Designing a minibinder against TorD

A lone histidine sits on a loop at one end of a leucine-rich site on the bacterial molecular chaperone TorD, the target here. The binder is a 63-residue helical minibinder. All structures and binding outcomes below are computed predictions, and none has been checked by experiment.

Target sequence: MSTFTLNAENLQALSRLFTYPETWPVTDIQRLALTAGEVTGGAAADDFNLTTLQNNYVRLFINTLPEVPCPPYGSFYLEGTLMGPSTIRLKKMYREYGFETDEIPDHIAVELEFLALLSTLSSHDLVREDYDFLLGHLRQWVPDFFKQVERSDDTGFYKEVSRYAKQVLF

Starting binder: SEEEERLIEQLVRGMVEVAGFTERLARRIIQYLIRKAGPNWVEVLQEFYEIFIEMLREQERRR

Here is the predicted structure of the unmutated complex.
């Protein structure tokens, strides 16, 4: 089913879903509701709106370190600190491709966005190694991140985003 | 050469129109691919262009 395919479309949707929601993400929420063949309970709550979604995002992913419940950065899970060696490796690769971001390079949304970019080019051996490296890197740390989201997300919305991400990435 | 420039512009167009890249990003990626490919870069860029041609053909088959 296309909702579980490891492709640019699903990776881009996941990147947006793990980004701070400045506006109500109608299309991405609709996609999320279809990923398991069911309408999700968290997103269906009567009072679930943009403000609730924004507050949920901030509570889970943005609070100051080390008290962030679910740090969305690979180096936290791999190296125990922000801006570790893996972060710097990614920044170098992004620079080579001309990919720019205002975020820390190993934020899950950034890694997903760049993986989507590489996926359109990855059938060629010249890019395949970089794609495999980034996919392997992401797979190495996100299971622990998803566990933290499952423990911490009272509304259920980001639990469902994480479930969708797991189905796409694994 | 003119042939080389035409290939670059064809690839830029394919990346932008078929895969949704911005023109700026497409050109930056092409510069990197040329460096990574080395002396064989013309052939490599043609191979990348074929990726986008095949993507377009697949889109046409799916309407």
């Amino acid at each position: 089913m296309s909702t579980f395919t490891l492709n640019a479309e699903n990776l881009q949707a996941l990147s947006r879903l793990f980004t701070y929601p400045e506006t109500w993400p109608v299309t991405d929420i609709q996609r999320l509701a279809l990923t398991a063949g069911e309408v999700t309970g968290g997103a269906a709550a009567d009072d679930f709106n943009l403000t609730t979604l924004q507050n949920n995002y901030v509570r889970l992913f943005i609070n100051t370190l080390p008290e962030v419940p679910c740090p969305p950065y690979g180096s936290f899970y791999l190296e125990g600190t922000l801006m570790g060696p893996s972060t710097i490796r990614l920044k170098k690769m992004y620079r080579e491709y001309g990919f720019e971001t205002d975020e820390i390079p190993d934020h899950i949304a950034v890694e997903l966005e760049f993986l989507a970019l590489l996926s359109t080019l990855s059938s060629h051996d010249l890019v395949r190694e970089d794609y495999d490296f980034l996919l392997g890197h992401l797979r190495q740390w996100v299971p622990d991140f998803f566990k933290q989201v499952e423990r911490s997300d009272d509304t259920g919305f980001y639990k469902e985003v994480s479930r969708y991400a797991k189905q796409v990435l694994f | 050469s003119e042939e080389e420039e035409r290939l670059i512009e064809q690839l830029v167009r394919g990346m932008v129109e078929v895969a949704g890249f911005t023109e700026r990003l497409a050109r930056r990626i092409i510069q990197y691919l040329i460096r990574k490919a080395g002396p064989n870069w013309v052939e490599v860029l043609q191979e990348f262009y074929e990726i986008f041609i095949e993507m377009l053909r697949e889109q046409e088959r799916r309407r």

The histidine, H124, starts out hydrogen bonded to binder E47. Target L117, L121, L126 and V127 form a hydrophobic patch beside it, met by binder F21, I29, L33, F48 and F52. Binder R28 and Y32 lie along target E96 to G98, while binder R24 and K36 form salt bridges with target E100 and D130, respectively.

F21M changes a binder loop residue that rests on target L117. Adding this edit should make binding much weaker. The variant has no reliable predicted pose, so its contacts cannot be read. A long, flexible side chain may be poor at holding this loop in place.

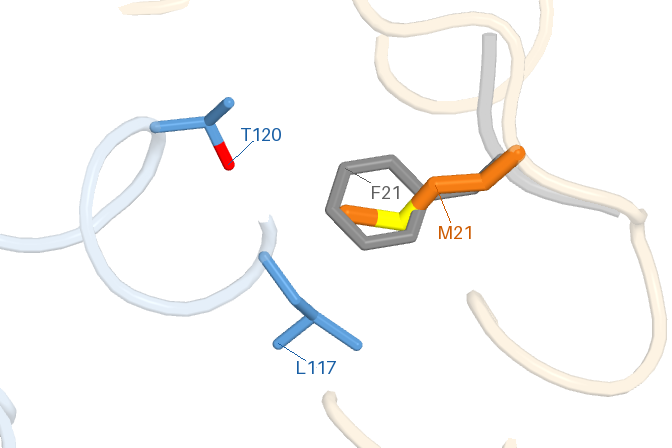
F21M laid onto the earlier pose, with the old side chain in gray, the new one in orange and target L117 and T120 in blue. Each close-up shows one of several predicted models, with close polar atoms joined by dashes; a bond that most other predictions lack is treated as absent in the text.

F52L replaces a ring on binder helix 3 that lies against target L121. Were the binder to take on this edit, the expected result would be weaker binding. No dependable pose emerges. Leucine is still hydrophobic, but it may cover L121 less well than the broad ring does.

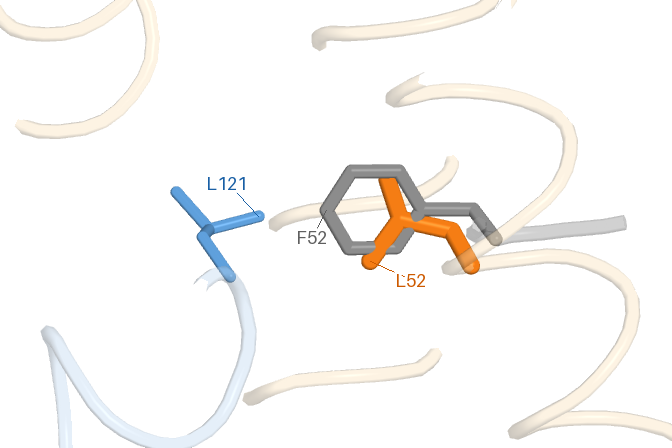
F52L beside target L121.

L25A shortens a helix 2 residue that only grazes target Y97, G98, F99 and L117. All told, the variant is predicted to bind about as well as the starting design. Alanine still brushes Y97 and G98. Some packing is lost elsewhere, while binder F21 reaches target L121 and new polar contacts form, so the changes may cancel out. The edit is not kept.

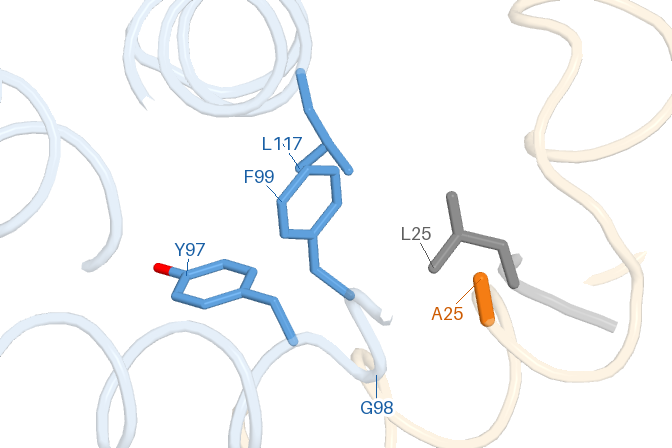
L25A with target Y97, G98, F99 and L117.

L33S puts a small polar residue where helix 2 leans on target L126. Relative to the starting design, it greatly weakens the predicted association. The binder can no longer be placed with confidence. The leucine may support the binder's own helix packing as well as touching the target.

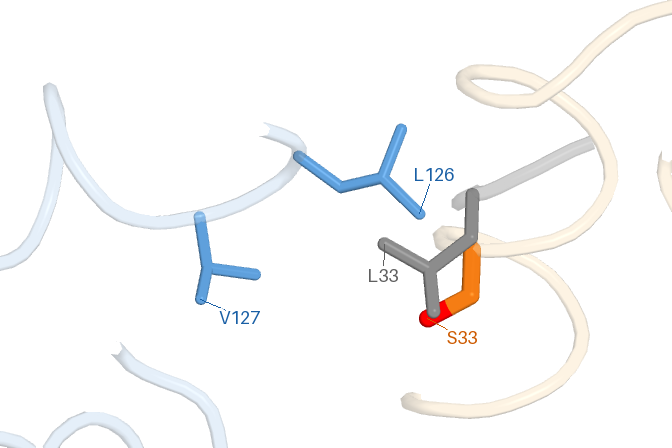
L33S near target L126 and V127.

K36Y replaces the helix 2 lysine that lies on target L126, hydrogen bonds to its backbone and pairs with target D130. The edit is expected to make binding weaker. The resulting pose is uncertain, but tyrosine has no positive charge to offer D130, which is a likely cost.

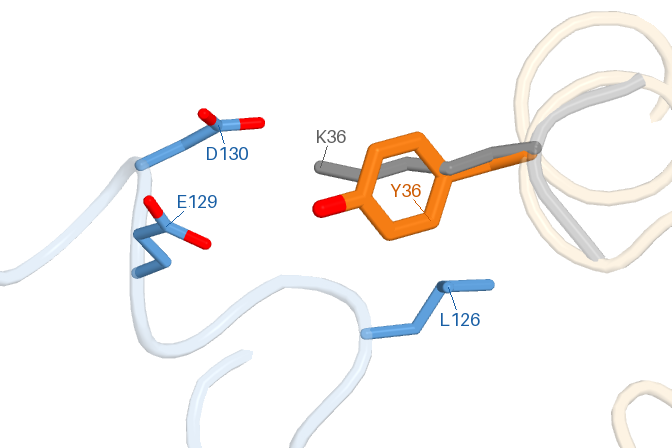
K36Y laid onto the earlier pose, with target L126, E129 and D130.

M55Q alters a helix 3 residue in only faint contact with target T120. Were the binder to adopt it, the predicted result would be a large improvement in binding. Glutamine makes no lasting target contact. Elsewhere, binder A19 settles on target T120 and binder F21 on target L121, while binder L33 leaves target L126. The benefit may come indirectly, from how the binder seats. This becomes the best design so far, and M55Q is carried forward.

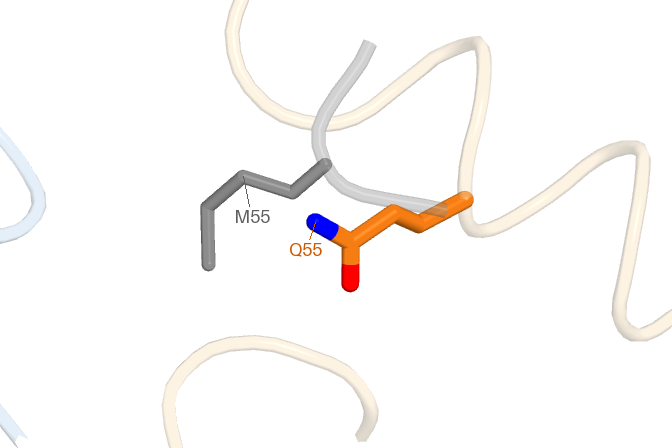
M55Q, with the old binder laid onto the new pose.

Y32H swaps the helix 2 ring that rests on target E96 and Y97. Overall, the modelled variant binds about the same as the best design so far. Histidine keeps both contacts and adds a hydrogen bond to the E96 backbone, as does binder R35, but binder F21 loses target L121. Either ring seems to serve, and Y32 stays.

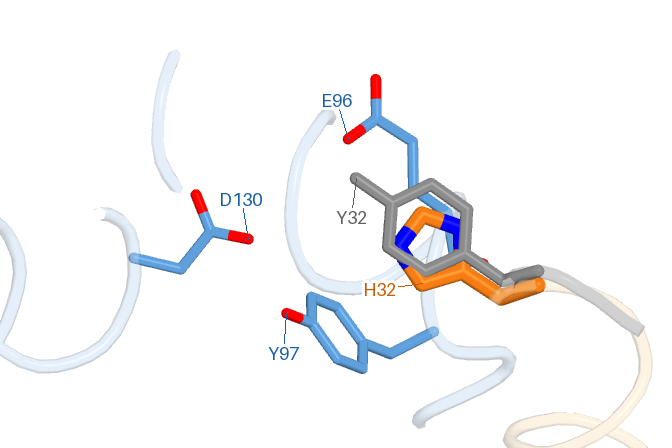
Y32H with target E96, Y97 and D130.

N40D adds a negative charge at a binder loop position with no stable target contact. Compared with the best design so far, it leaves the predicted association essentially unaltered. Aspartate also stays clear of the target, which probably explains the result. The edit is set aside.

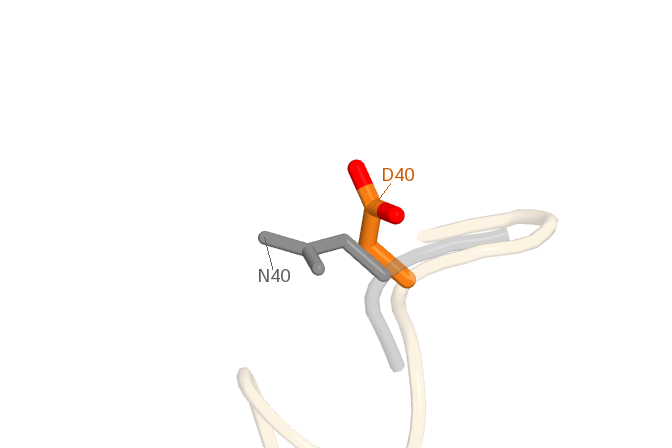
N40D, with no target residue close enough to draw.

I53M changes a helix 3 residue that also has no persistent hold on the target. Adding it is predicted to make little difference to binding. Methionine stays off the interface too. Binder I51 and Q55 gain contacts with target H124 and T120, respectively, perhaps offset by binder F21 leaving target L121. I53 is retained.

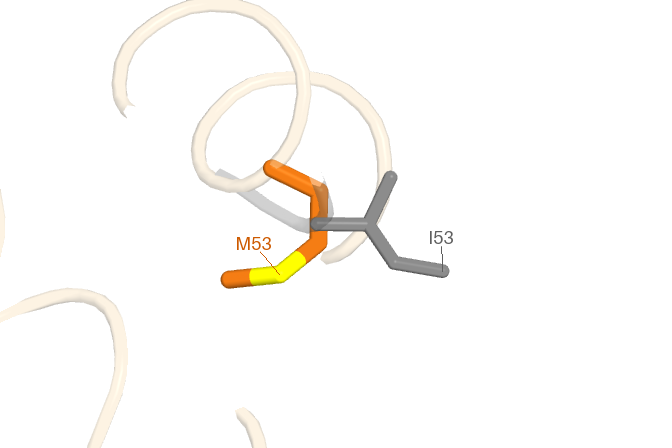
I53M, with no target residue in drawing range.

F21D puts an acid in place of the loop phenylalanine, which now touches both target L117 and L121. With this edit, the expected result would be a severe loss of binding. No trustworthy pose is found. Burying a charge against leucines is costly and is the likely cause.

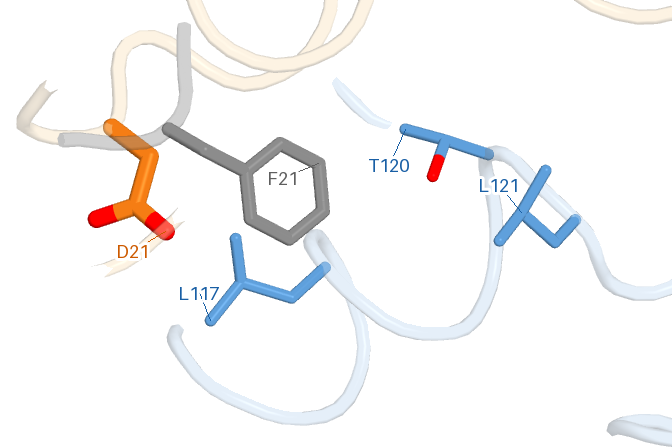
F21D near target L117, T120 and L121.

F21W enlarges the same ring over target L117 and L121. All told, this variant is predicted to bind far more weakly. Tryptophan touches both leucines, and binder L33 regains target L126, so the contacts do not explain the loss. The bulkier ring may strain the loop.

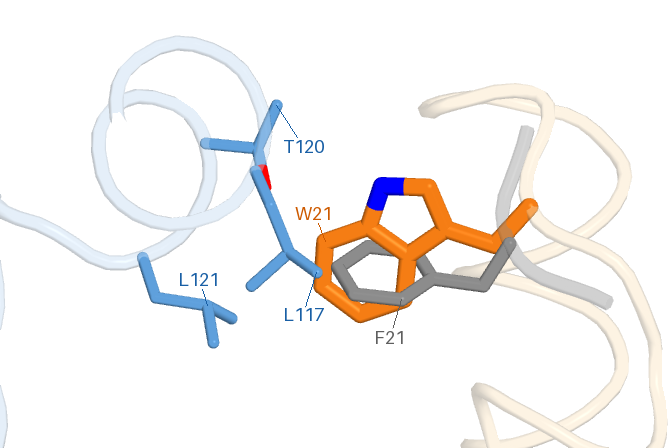
F21W with target L117, T120 and L121.

I29T introduces a hydroxyl where helix 2 presses on target Y97. Relative to the best design so far, it strengthens the predicted association. Threonine stays against Y97 and hydrogen bonds to its backbone, and the two main chains also bond directly. Binder L25 comes to rest on target G98, although binder R28 loses a hydrogen bond to that glycine's backbone. The smaller polar side chain probably lets the helix approach the target's main chain more closely. I29T is carried forward with M55Q.

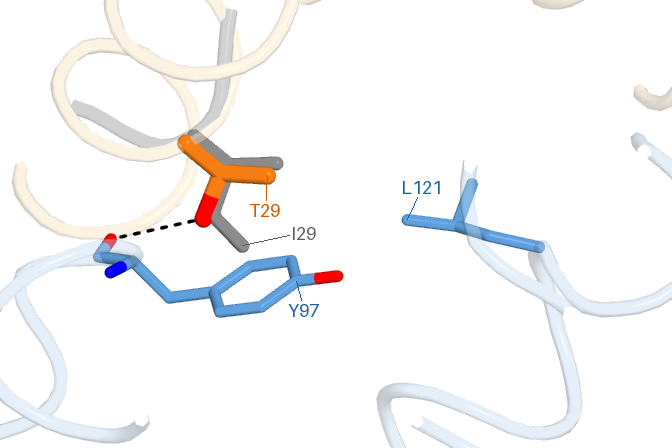
I29T with target Y97 and L121.

F52N trades the helix 3 ring on target L121 for a small amide. The edit is expected to make binding much weaker. Asparagine touches target L121 and S123 and hydrogen bonds to their backbones, but the pose shifts. Binder T29 loses its main-chain bond to target Y97, and binder E47 lets go of target H124. As with leucine, the ring's absence seems to unsettle the binder, and new hydrogen bonds do not make up for it.

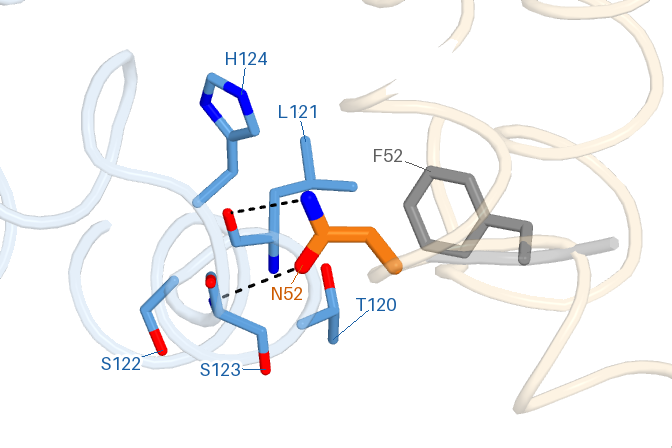
F52N with target T120 through H124, the old binder laid onto the new pose.

F48Y adds a hydroxyl to the helix 3 ring nestled among target L121, H124, L126 and V127. Were the binder to take it on, predicted binding would decline. Tyrosine hydrogen bonds to the L121 backbone and still touches L121 and H124, but it gives up L126 and V127. Satisfying the hydroxyl probably draws the ring out of its hydrophobic seat.

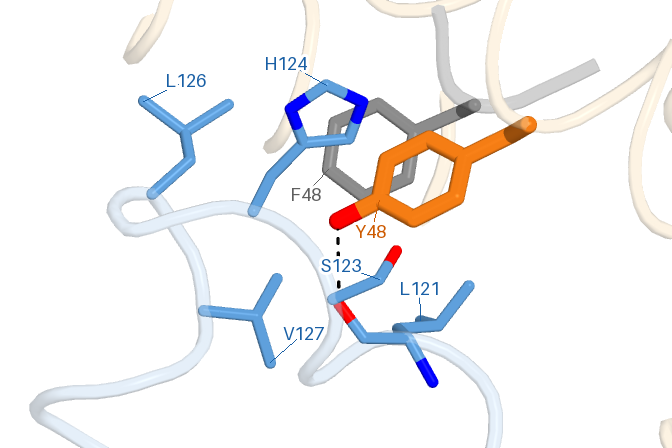
F48Y among target L121, S123, H124, L126 and V127.

L25M lengthens a helix 2 side chain that now lies on target G98 and F99. On balance, the variant is computed to bind much like the best design so far. Methionine also reaches target Y97, F114 and L117, but the main-chain bond between binder T29 and target Y97 disappears, possibly cancelling the gain. L25 stays.

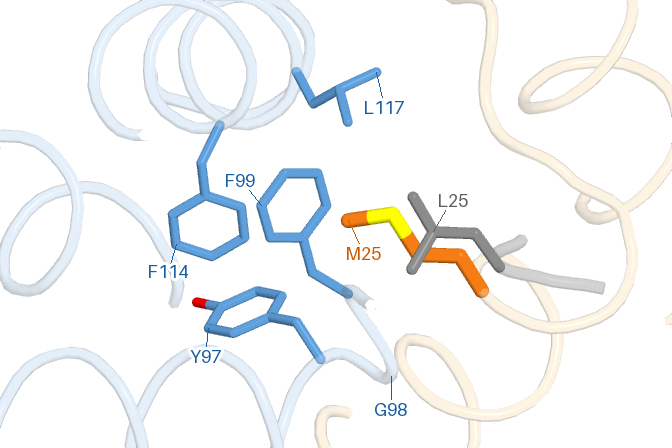
L25M with target Y97, G98, F99, F114 and L117.

R28Y replaces a helix 2 arginine that covers target G98 and pairs with target E100. Against the best design so far, the predicted association hardly changes. Tyrosine keeps G98 and loses the salt bridge. Binder R24 gains contacts with G98 and E100, and binder R35 pairs with target E96, which may compensate. The edit is not kept.

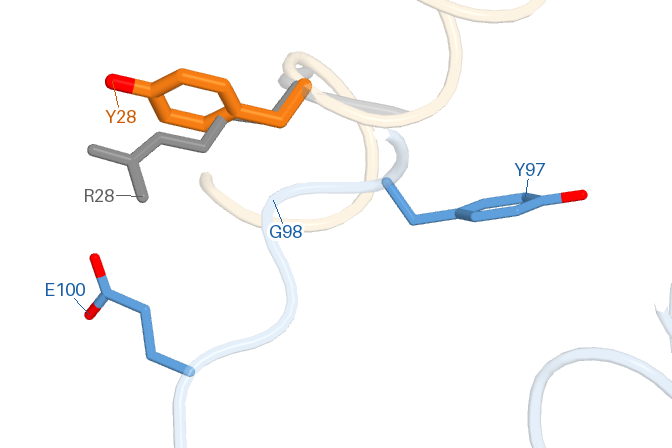
R28Y near target Y97, G98 and E100.

K36F places a nonpolar ring where the binder's lysine engages target L126 and D130. Adding it is predicted to make binding far weaker. The variant has no clear placement on the target. Together with K36Y, this suggests that a ring cannot stand in for lysine's charged, hydrogen-bonding tip.

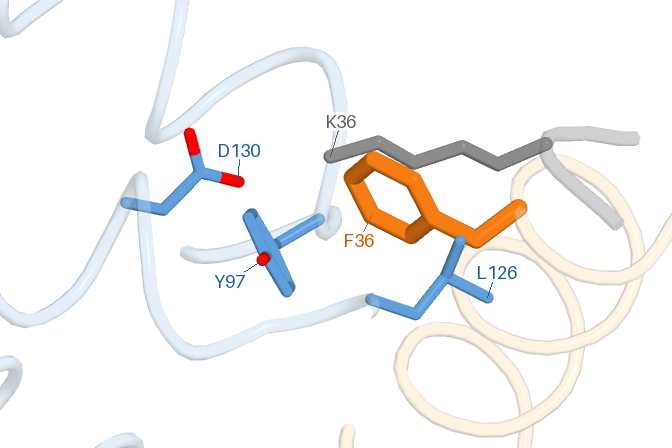
K36F laid onto the earlier pose, with target Y97, L126 and D130.

F21Y adds a hydroxyl to the loop ring on target L117 and L121. Were the binder to carry it, the modelled result would be a large loss of binding. Tyrosine moves to target T120 and the pose shifts, separating binder A19 from T120 and binder R24 from target E100. The longer, polar-tipped ring probably does not fit against the leucines.

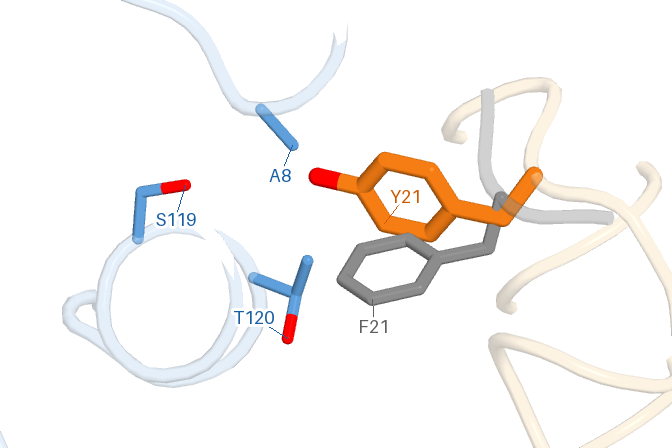
F21Y with target A8, S119 and T120, the old binder laid onto the new pose.

F21V substitutes a short, branched side chain for that same phenylalanine on target L117 and L121. All told, the variant is predicted to bind more strongly. Valine only skims L117. However, binder V18 now meets target T120, the backbone of binder A19 hydrogen bonds to target Q12, and binder I51 touches target H124, while binder L25 leaves target G98. A compact hydrophobic residue may give its neighbours room to close in. The edit is kept.

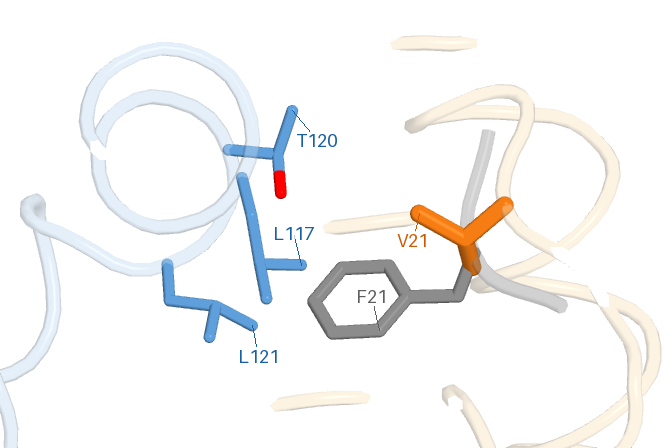
F21V with target L117, T120 and L121.

The best design overall combines F21V, I29T and M55Q. It has a confidently modelled interface and is predicted to bind far better than the starting design.

Final binder: SEEEERLIEQLVRGMVEVAGVTERLARRTIQYLIRKAGPNWVEVLQEFYEIFIEQLREQERRR

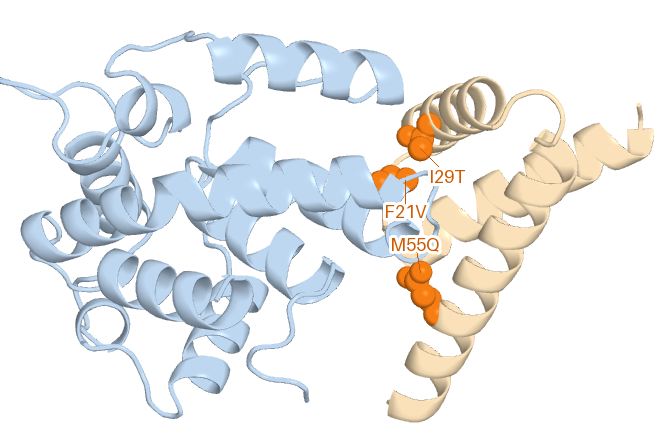
The final complex, with TorD in pale blue, the binder in pale orange and the side chains changed by F21V, I29T and M55Q as orange spheres.

The predictions favor a hydrophobic centre built on two binder phenylalanines, with F48 among target L121, H124, L126 and V127, and F52 on L121. On helix 2 they favor lysine at 36 for target L126 and D130, threonine at 29 for the backbone of target Y97, and leucine over serine at 33. At the edges, binder R24 pairs with target E100 and binder E47 and I51 hold target H124, though these positions were not edited. Glutamine is preferred to methionine at binder position 55, where it ends up hydrogen bonded to the backbone of target T120. Binder position 21 does best with compact, nonpolar valine, while positions 25, 28, 32, 40 and 53 tolerate the substitutions tried.

The predictions argue against methionine, aspartate or a ring larger than phenylalanine at binder position 21, against aromatic residues at 36, and against shrinking F52 or adding a hydroxyl to F48. An added hydrogen bond appears to help on this target only when the surrounding packing and the overall pose survive it.